A binder for this Roadblock/LC7 domain-containing protein from Halobacteriales faced a site with mixed chemistry: a strand edge offering backbone hydrogen bonds, flanked by helices in which greasy side chains lie close to charged ones. Covering such a surface means displacing water from polar and nonpolar groups at once.

Target sequence: MDETREEFVDELRSRVGPALRGVTIYDDGEYRSLYERDDVEGRYESADLRRLHRESLLGDGAREDAENVLRTGRLNVAIYAFDQAVLLQFPAEPGALFVHFDDEAVPLLAVVEQCSQWLER

Starting design, a 92-residue minibinder: SKKKFEPKLLILIKKEKDGKPRYLVLLRLVGEDNGKREIALLPIAVLTSVDGEVVEEKFIDPEEIKEIIETTEDPDEFEEIALELRDKLFNN

Here is the predicted structure of the unmutated complex.
């Protein structure tokens, strides 16, 4: 069991509160749920996340194109706004991190920075 | 088929050695031309953060963004506009 993953999730839950829906990692070809809120348990299947991964700028050559064209830095996170929820997707070589929460007053940049710093370790 | 761009929001980090994290916010546009998927990225804001709190922000006028989306059809033109918006956000 990876204790750093448990600590990371605990910090996210403390920061986001009940709005946190789920935390999922893609690591070595597998999607692993690190946390699921009870009302969304089982709703994020690997196929759904794999599709989002393929369609996102972070999961294909479009990331490299964006970084080259804009010449401002590295793409850090993709934010998907849904009707009642927000999904964050972070690159993690060779994988990805997905963080999903209700569309509420979540401290978005604090969450982004926490996730980015954790992935940089 | 007719080109159709549907917006999505992305954050691109520009890490600075002298200072606070700054985030270039990109709007992702997805279109289709002759069955082929086309993607464009449009800078819409820059946010400056200290300890996870936004301490400075600059936005492109939403009406300007709307006009660009409605009137621009060529991916190469989107790229030129994107560079102009980036410069506007970082320099003014």
């Amino acid at each position: 069991m990876d204790e750093t993953r448990e600590e990371f999730v605990d910090e996210l839950r403390s920061r986001v509160g009940p709005a946190l829906r789920g935390v999922t990692i893609y690591d070595d070809g597998e999607y692993r749920s690190l946390y699921e809120r009870d009302d969304v348990e089982g709703r994020y299947e690997s196929a759904d996340l794999r599709r989002l991964h393929r369609e996102s700028l972070l999961g294909d050559g479009a990331r490299e194109d964006a970084e080259n064209v804009l010449r401002t830095g590295r793409l850090n996170v993709a934010i998907y706004a849904f009707d009642q929820a927000v999904l964050l997707q972070f690159p993690a070589e060779p994988g990805a991190l997905f963080v999903h929460f209700d569309d509420e007053a979540v401290p978005l940049l604090a969450v982004v920075e926490q996730c980015s710093q954790w992935l940089e370790r | 088929s007719k080109k159709k761009f549907e917006p999505k929001l992305l954050i691109l980090i520009k890490k600075e050695k002298d200072g606070k994290p700054r985030y270039l916010v990109l709007l992702r546009l997805v279109g289709e031309d002759n069955g082929k998927r086309e993607i464009a990225l449009l800078p819409i804001a820059v946010l400056t953060s200290v300890d996870g709190e936004v301490v400075e922000e600059k936005f492109i006028d939403p009406e300007e963004i709307k006009e660009i989306i409605e009137t621009t059809e060529d991916p190469d033109e989107f790229e030129e506009i994107a560079l102009e918006l980036r410069d506007k956000l970082f320099n003014n």

All structures were modeled, and every statement about binding is a prediction from those models, not a measurement. A script chose the mutations, and each candidate was made from the running best and compared with it.

The first candidate carried I13F in binder strand 1, where the isoleucine only grazed target T72, G73, R74 and N76. It came out about level in the prediction, so the start remained the running best. The phenylalanine rested against target E67, L70, G73, R74 and L75. There was evidently room for a ring, but the extra contact brought no predicted advantage.

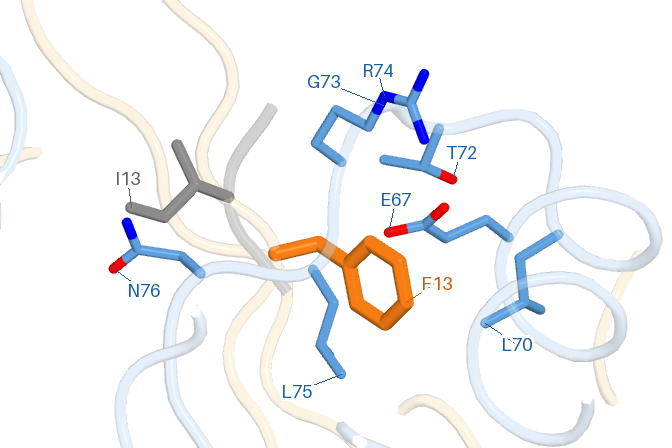
I13F with target E67, L70, T72, G73, R74, L75 and N76; close-ups show the old side chain in gray, the new one in orange and target residues in blue. The close-ups each come from a single predicted structure, whose polar contacts are dashed; only those that persist from model to model count as bonds in the text.

The second candidate combined K15S in strand 1 with F90L in helix 2. The lysine had no stable partner on the target, while the phenylalanine lay against target T72. The pair was expected to help, and this became the running best. S15 lightly touched target T72 and G73, and L90 only brushed T72. Elsewhere, binder I13 gained contact with target L75, binder L41 met target D65, and binder K14 formed a salt bridge with target E120, while binder V54 left target L109. The interface may have settled differently around the smaller side chains, but neither mutation could be credited alone.

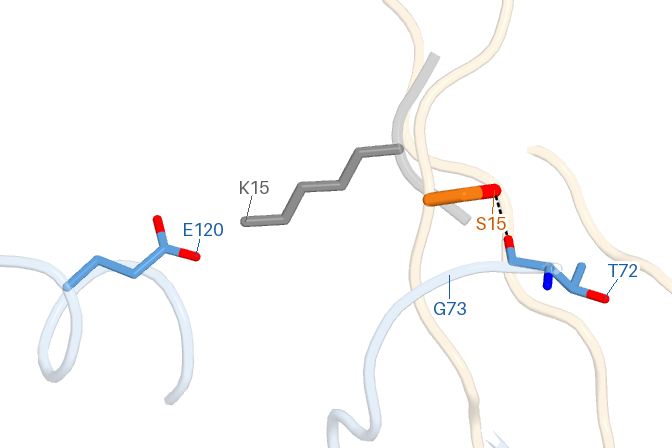
K15S with target T72, G73 and E120.

Next came L12Y in strand 1 and A82I in helix 2. Binder L12 made backbone hydrogen bonds with target N76 and V77 and set its side chain against V77 and I79; binder A82 just reached target L70. This candidate was expected to be a much weaker binder and was dropped. It had no reliable modeled placement on the target, so new contacts could not be read. Crowding was plausible, since both residues grew, but either could have been responsible.

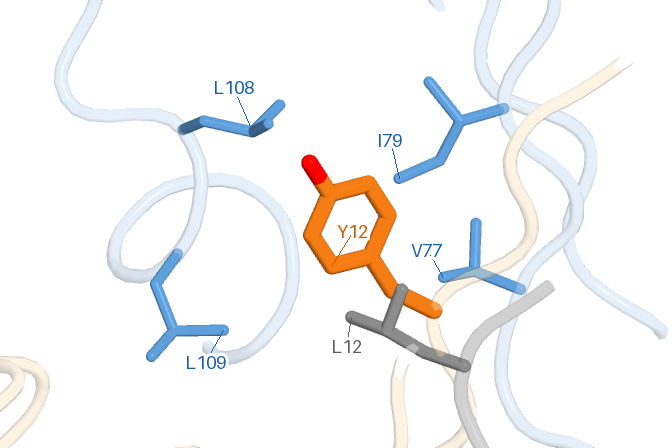
L12Y, laid onto the earlier design's pose, with target V77, I79, L108 and L109.

A82Y changed only that alanine, with its faint contact to target L70. It came out far behind in the prediction. The tyrosine lay against target L70 and hydrogen-bonded to its backbone and to T72, which looked attractive locally. However, binder I11 lost target L75, binder I13 traded target A66 for L70, binder L41 picked up target L57 and L70, and the salt bridge from binder K14 disappeared. The large ring probably made its own contacts at the expense of the surrounding fit.

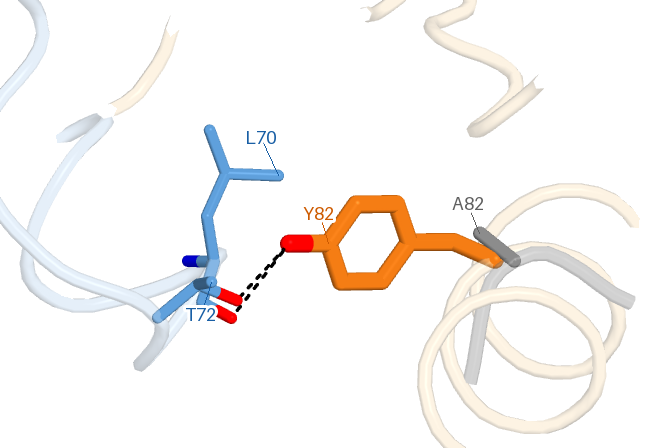
A82Y with target L70 and T72.

The fifth candidate paired P21R in strand 2 with S49Q in strand 3. The proline skimmed target E113, while the serine hydrogen-bonded to E113 and touched target L109. Together the mutations were expected to hurt badly, and the modeled complex was too uncertain to interpret. Glutamine may have been too long to reproduce the serine's bond, or losing proline may have altered the local backbone; the pairing left this open.

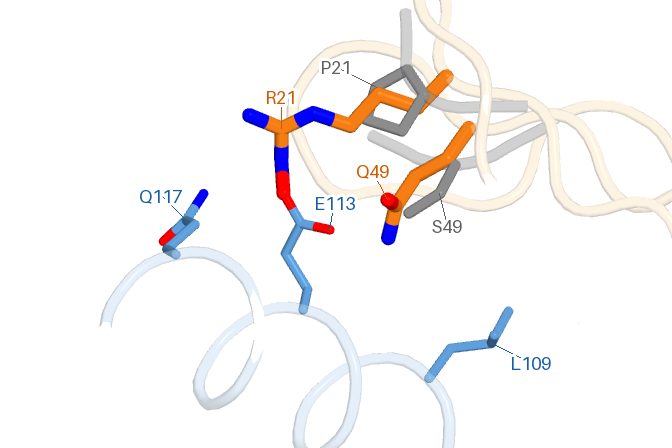
S49Q and P21R with target L109, E113 and Q117.

L10K altered a strand 1 residue whose backbone paired with that of target I79. The candidate was expected to be a weaker binder and was set aside. The backbone bond survived, and binder I11 and L41 gained contacts with target A78 and L57, respectively, but contacts with target A66, D65 and E120 were lost elsewhere. A charged, flexible side chain may have supported this strand less well than leucine did.

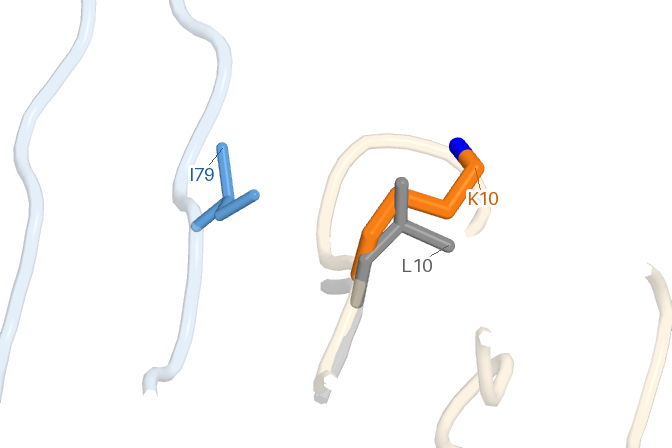
L10K with target I79.

K14R in strand 1 arrived together with R22A in strand 2. Binder K14 bonded backbone to backbone with target R74, leaned on N76 and formed the salt bridge with E120; binder R22 hardly reached target T72. This candidate came out far behind in the prediction, with no trustworthy binding arrangement. Keeping a positive charge at position 14 was not enough to protect the pair, though the damage could equally have come from removing R22.

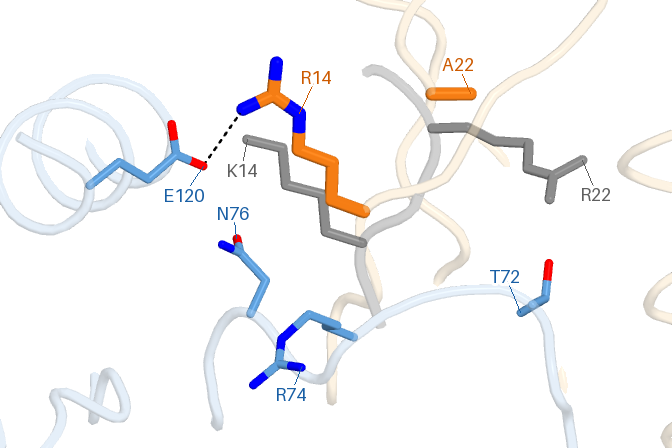
K14R and R22A with target T72, R74, N76 and E120.

R86M replaced a helix 2 arginine that lay against target L70 and hydrogen-bonded to its backbone. The mutation was expected to hurt and was not kept. Methionine found no lasting target contact, binder E79 lost its contact with target V69, and the salt bridge to target E120 went too. Methionine's side chain cannot donate a hydrogen bond, so the likely cost was a tether between this binder helix and the end of the target helix.

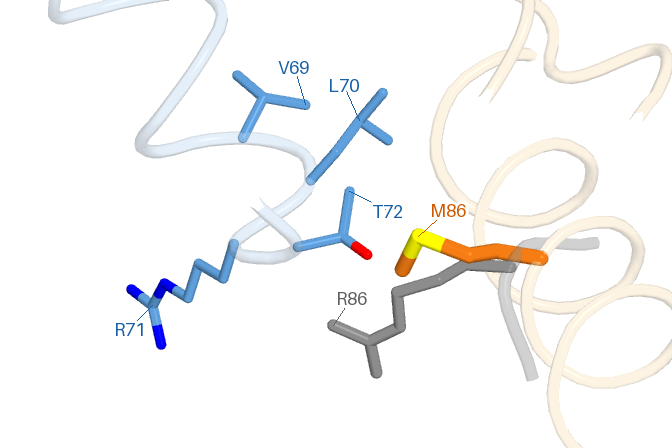
R86M with target V69, L70, R71 and T72.

R86Q changed the same arginine, again putting its hold on target L70 in play. It was expected to make little difference, and the running best kept R86. Glutamine preserved the hydrogen bond to the L70 backbone and touched both L70 and T72. Binder K8 gained a backbone bond with target A81, while contacts with target A66 and D65 lapsed. Taken with the methionine result, this suggested that position 86 needed a hydrogen-bond donor more than a charge.

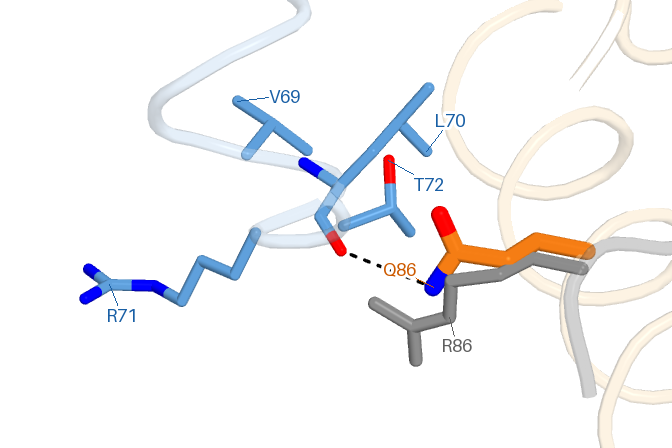
R86Q with target V69, L70, R71 and T72.

The tenth candidate carried I11L in strand 1, where the isoleucine sat against target L57 and L75. It came out ahead in the prediction and became the running best, adding I11L to K15S and F90L. Leucine kept target L75 and reached A78 in place of L57. Moving the side-chain branch one carbon outward probably suited this nonpolar patch on the target strand. The salt bridge between binder K14 and target E120 vanished here as well, so its loss alone was a poor explanation for the earlier setbacks.

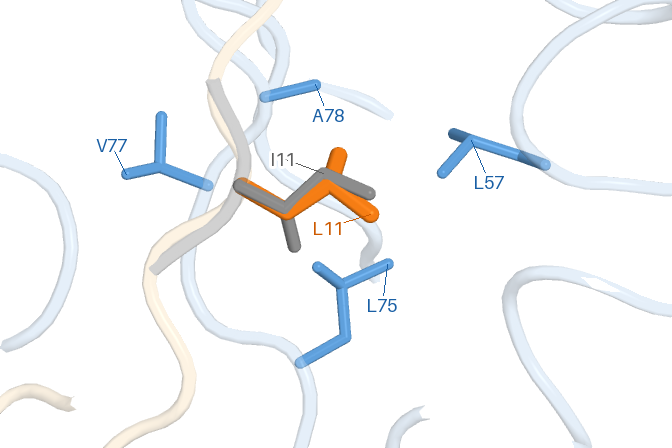
I11L with target L57, L75, V77 and A78.

L12N changed the neighboring leucine, which paired with the backbone of target N76 and V77 and nestled against V77 and I79. The candidate was expected to be a far weaker binder. Asparagine retained none of those interactions and made only glancing contact with target R74 and L75. A polar amide is a poor match for valine and isoleucine, and the loss of the backbone bonds suggested that side-chain packing had helped hold the strands together.

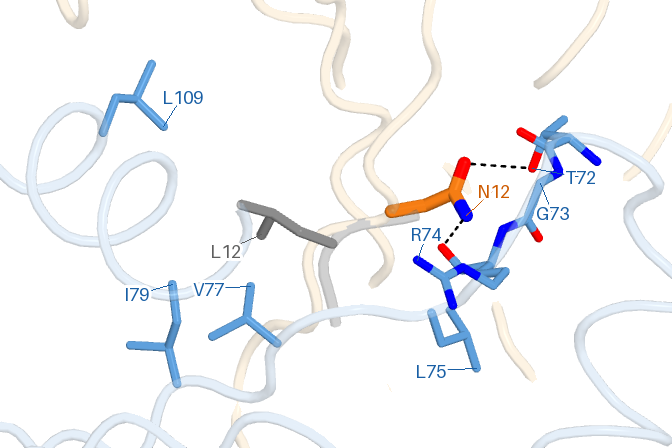
L12N with target T72, G73, R74, L75, V77, I79 and L109.

F5K fell in a binder loop, where the phenylalanine rested on target D83. Predicted binding was essentially unchanged, and the mutation was not carried forward. The lysine scarcely met D83 and formed no salt bridge. Neither the ring contact nor a nearby opposite charge seemed to count for much here.

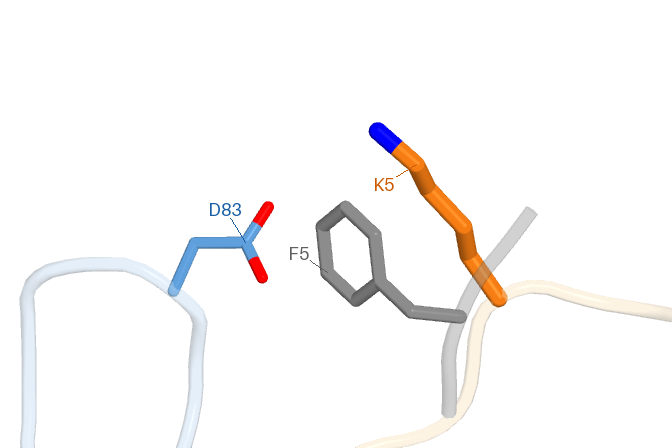
F5K with target D83.

K8I replaced a strand 1 lysine whose backbone bonded to that of target A81 in the running best. The mutation was expected to hurt and was discarded. Isoleucine kept that bond, but farther along the strand, binder S15 lost a hydrogen bond to the backbone of target T72. A subtle shift of the strand was possible, although the local contacts did not explain the result.

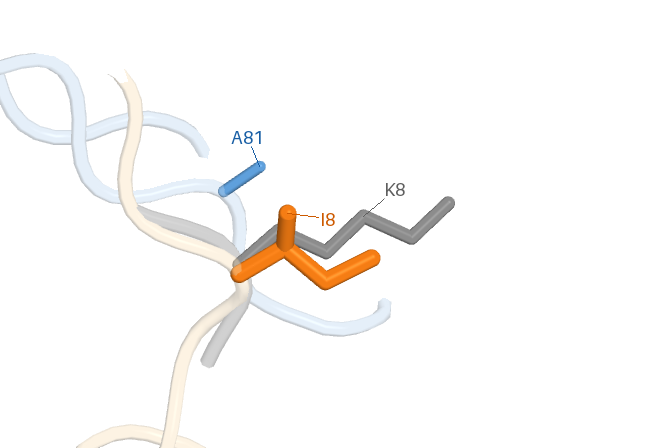
K8I with target A81.

R28E reversed a charge in strand 2, where the arginine made only marginal contact with target E55, S56 and D60. This candidate was expected to be a stronger binder and became the running best. The glutamate formed a salt bridge with target R63. Binder L11 and L41 also closed against R63, and binder I39 met target A62. The nearby target acids had made arginine look sensible, but glutamate probably held R63 where the leucines could pack along its nonpolar stem.

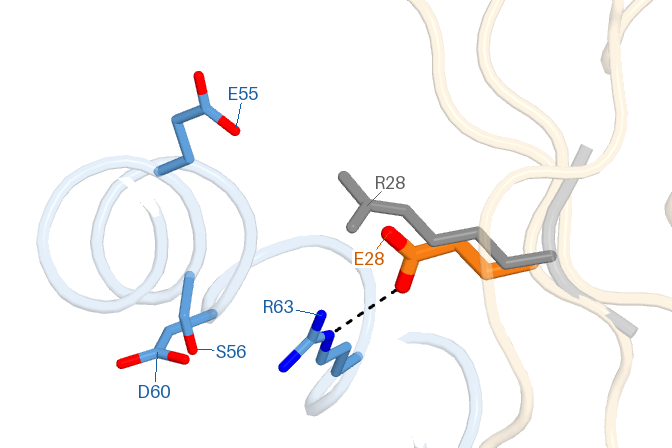
R28E with target E55, S56, D60 and R63.

L12K returned to the strand 1 leucine, which now touched target V112 as well as V77 and I79 and still paired with the N76 and V77 backbone. It came out far behind in the prediction. The binder shifted on the target, and the lysine ended up against target T72 and G73, hydrogen-bonded to the T72 backbone. Binder L11 lost target R63 and L75, and new contacts with target D60 and L57 did not compensate. As with asparagine, the hydrophobic patch apparently could not accommodate a polar replacement.

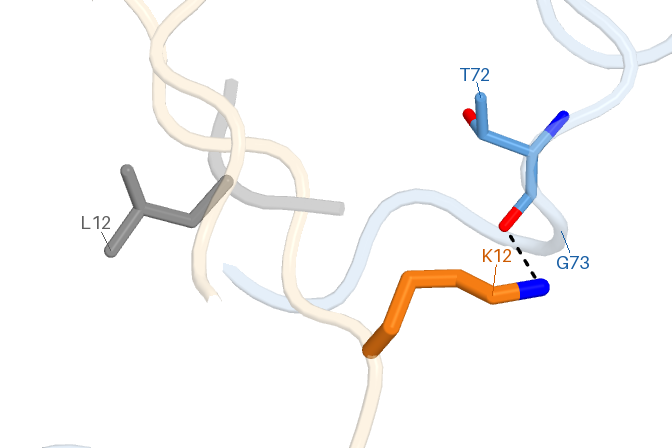
L12K, with the old binder laid onto the new pose, beside target T72 and G73.

Another candidate combined E28D in strand 2 with R37K in strand 3. Binder E28 held the salt bridge to target R63, and binder R37 hydrogen-bonded to the backbone of target E55. The pair was expected to hurt greatly and was rejected. D28 merely grazed target L57, K37 had no consistent partner, and the packing around target R63 and A62 that had arrived with R28E was gone. Both charges were preserved, so reach and geometry probably mattered, though the two effects could not be separated.

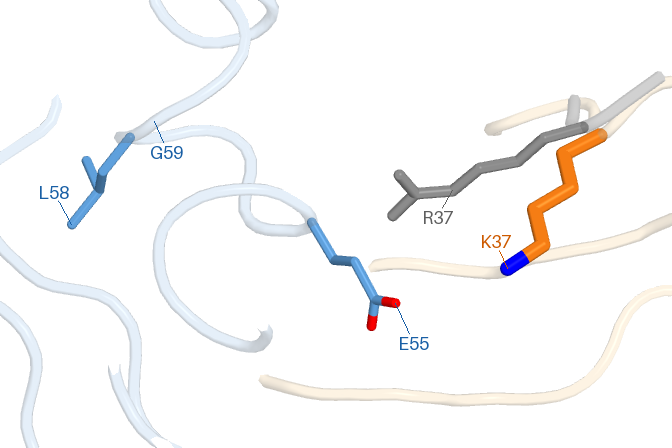
R37K with target E55, L58 and G59.

The best design overall was the fourteenth candidate, carrying I11L, K15S, R28E and F90L. It came out far ahead of the start in the prediction, with a confidently modeled interface.

Its sequence: SKKKFEPKLLLLIKSEKDGKPRYLVLLELVGEDNGKREIALLPIAVLTSVDGEVVEEKFIDPEEIKEIIETTEDPDEFEEIALELRDKLLNN

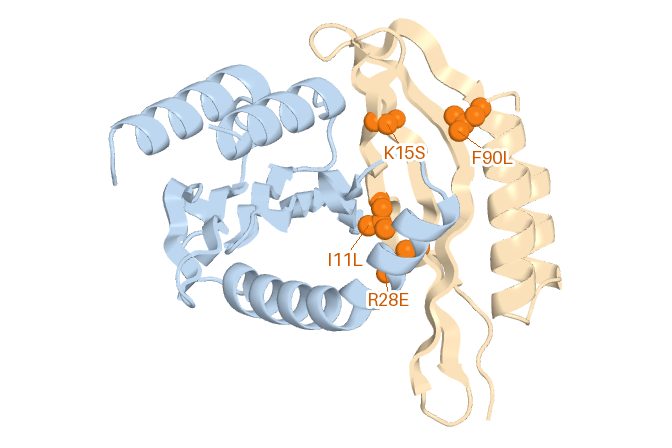
The whole final complex, with the target in pale blue, the binder in pale orange and side chains that differ from the start as orange spheres.

The predictions favored a binder that paired its first strand with the target's strand edge, through the backbones of binder positions 10, 12 and 14. They preferred leucine at binder positions 10, 11 and 12, with L11 on target R63, L75 and A78, and L12 on target V77, I79 and V112. Around that strand, they favored glutamate at binder position 28 to reach target R63, and a donor such as arginine or glutamine at 86 for the backbone of target L70. The best model also had binder S15 and R37 bonding to the target backbone at T72 and E55, binder Y23 and S49 engaging target L109 and E113, and nonpolar side chains covering target A62, A66, V69 and L70, though none of these was tested alone.

The predictions argued most strongly against a polar or charged residue at binder position 12 and a bulky one at 82. They also disfavored lysine at 10, isoleucine at 8, methionine at 86, and shortening the side chains at 28 and 37 together, even with their charges intact.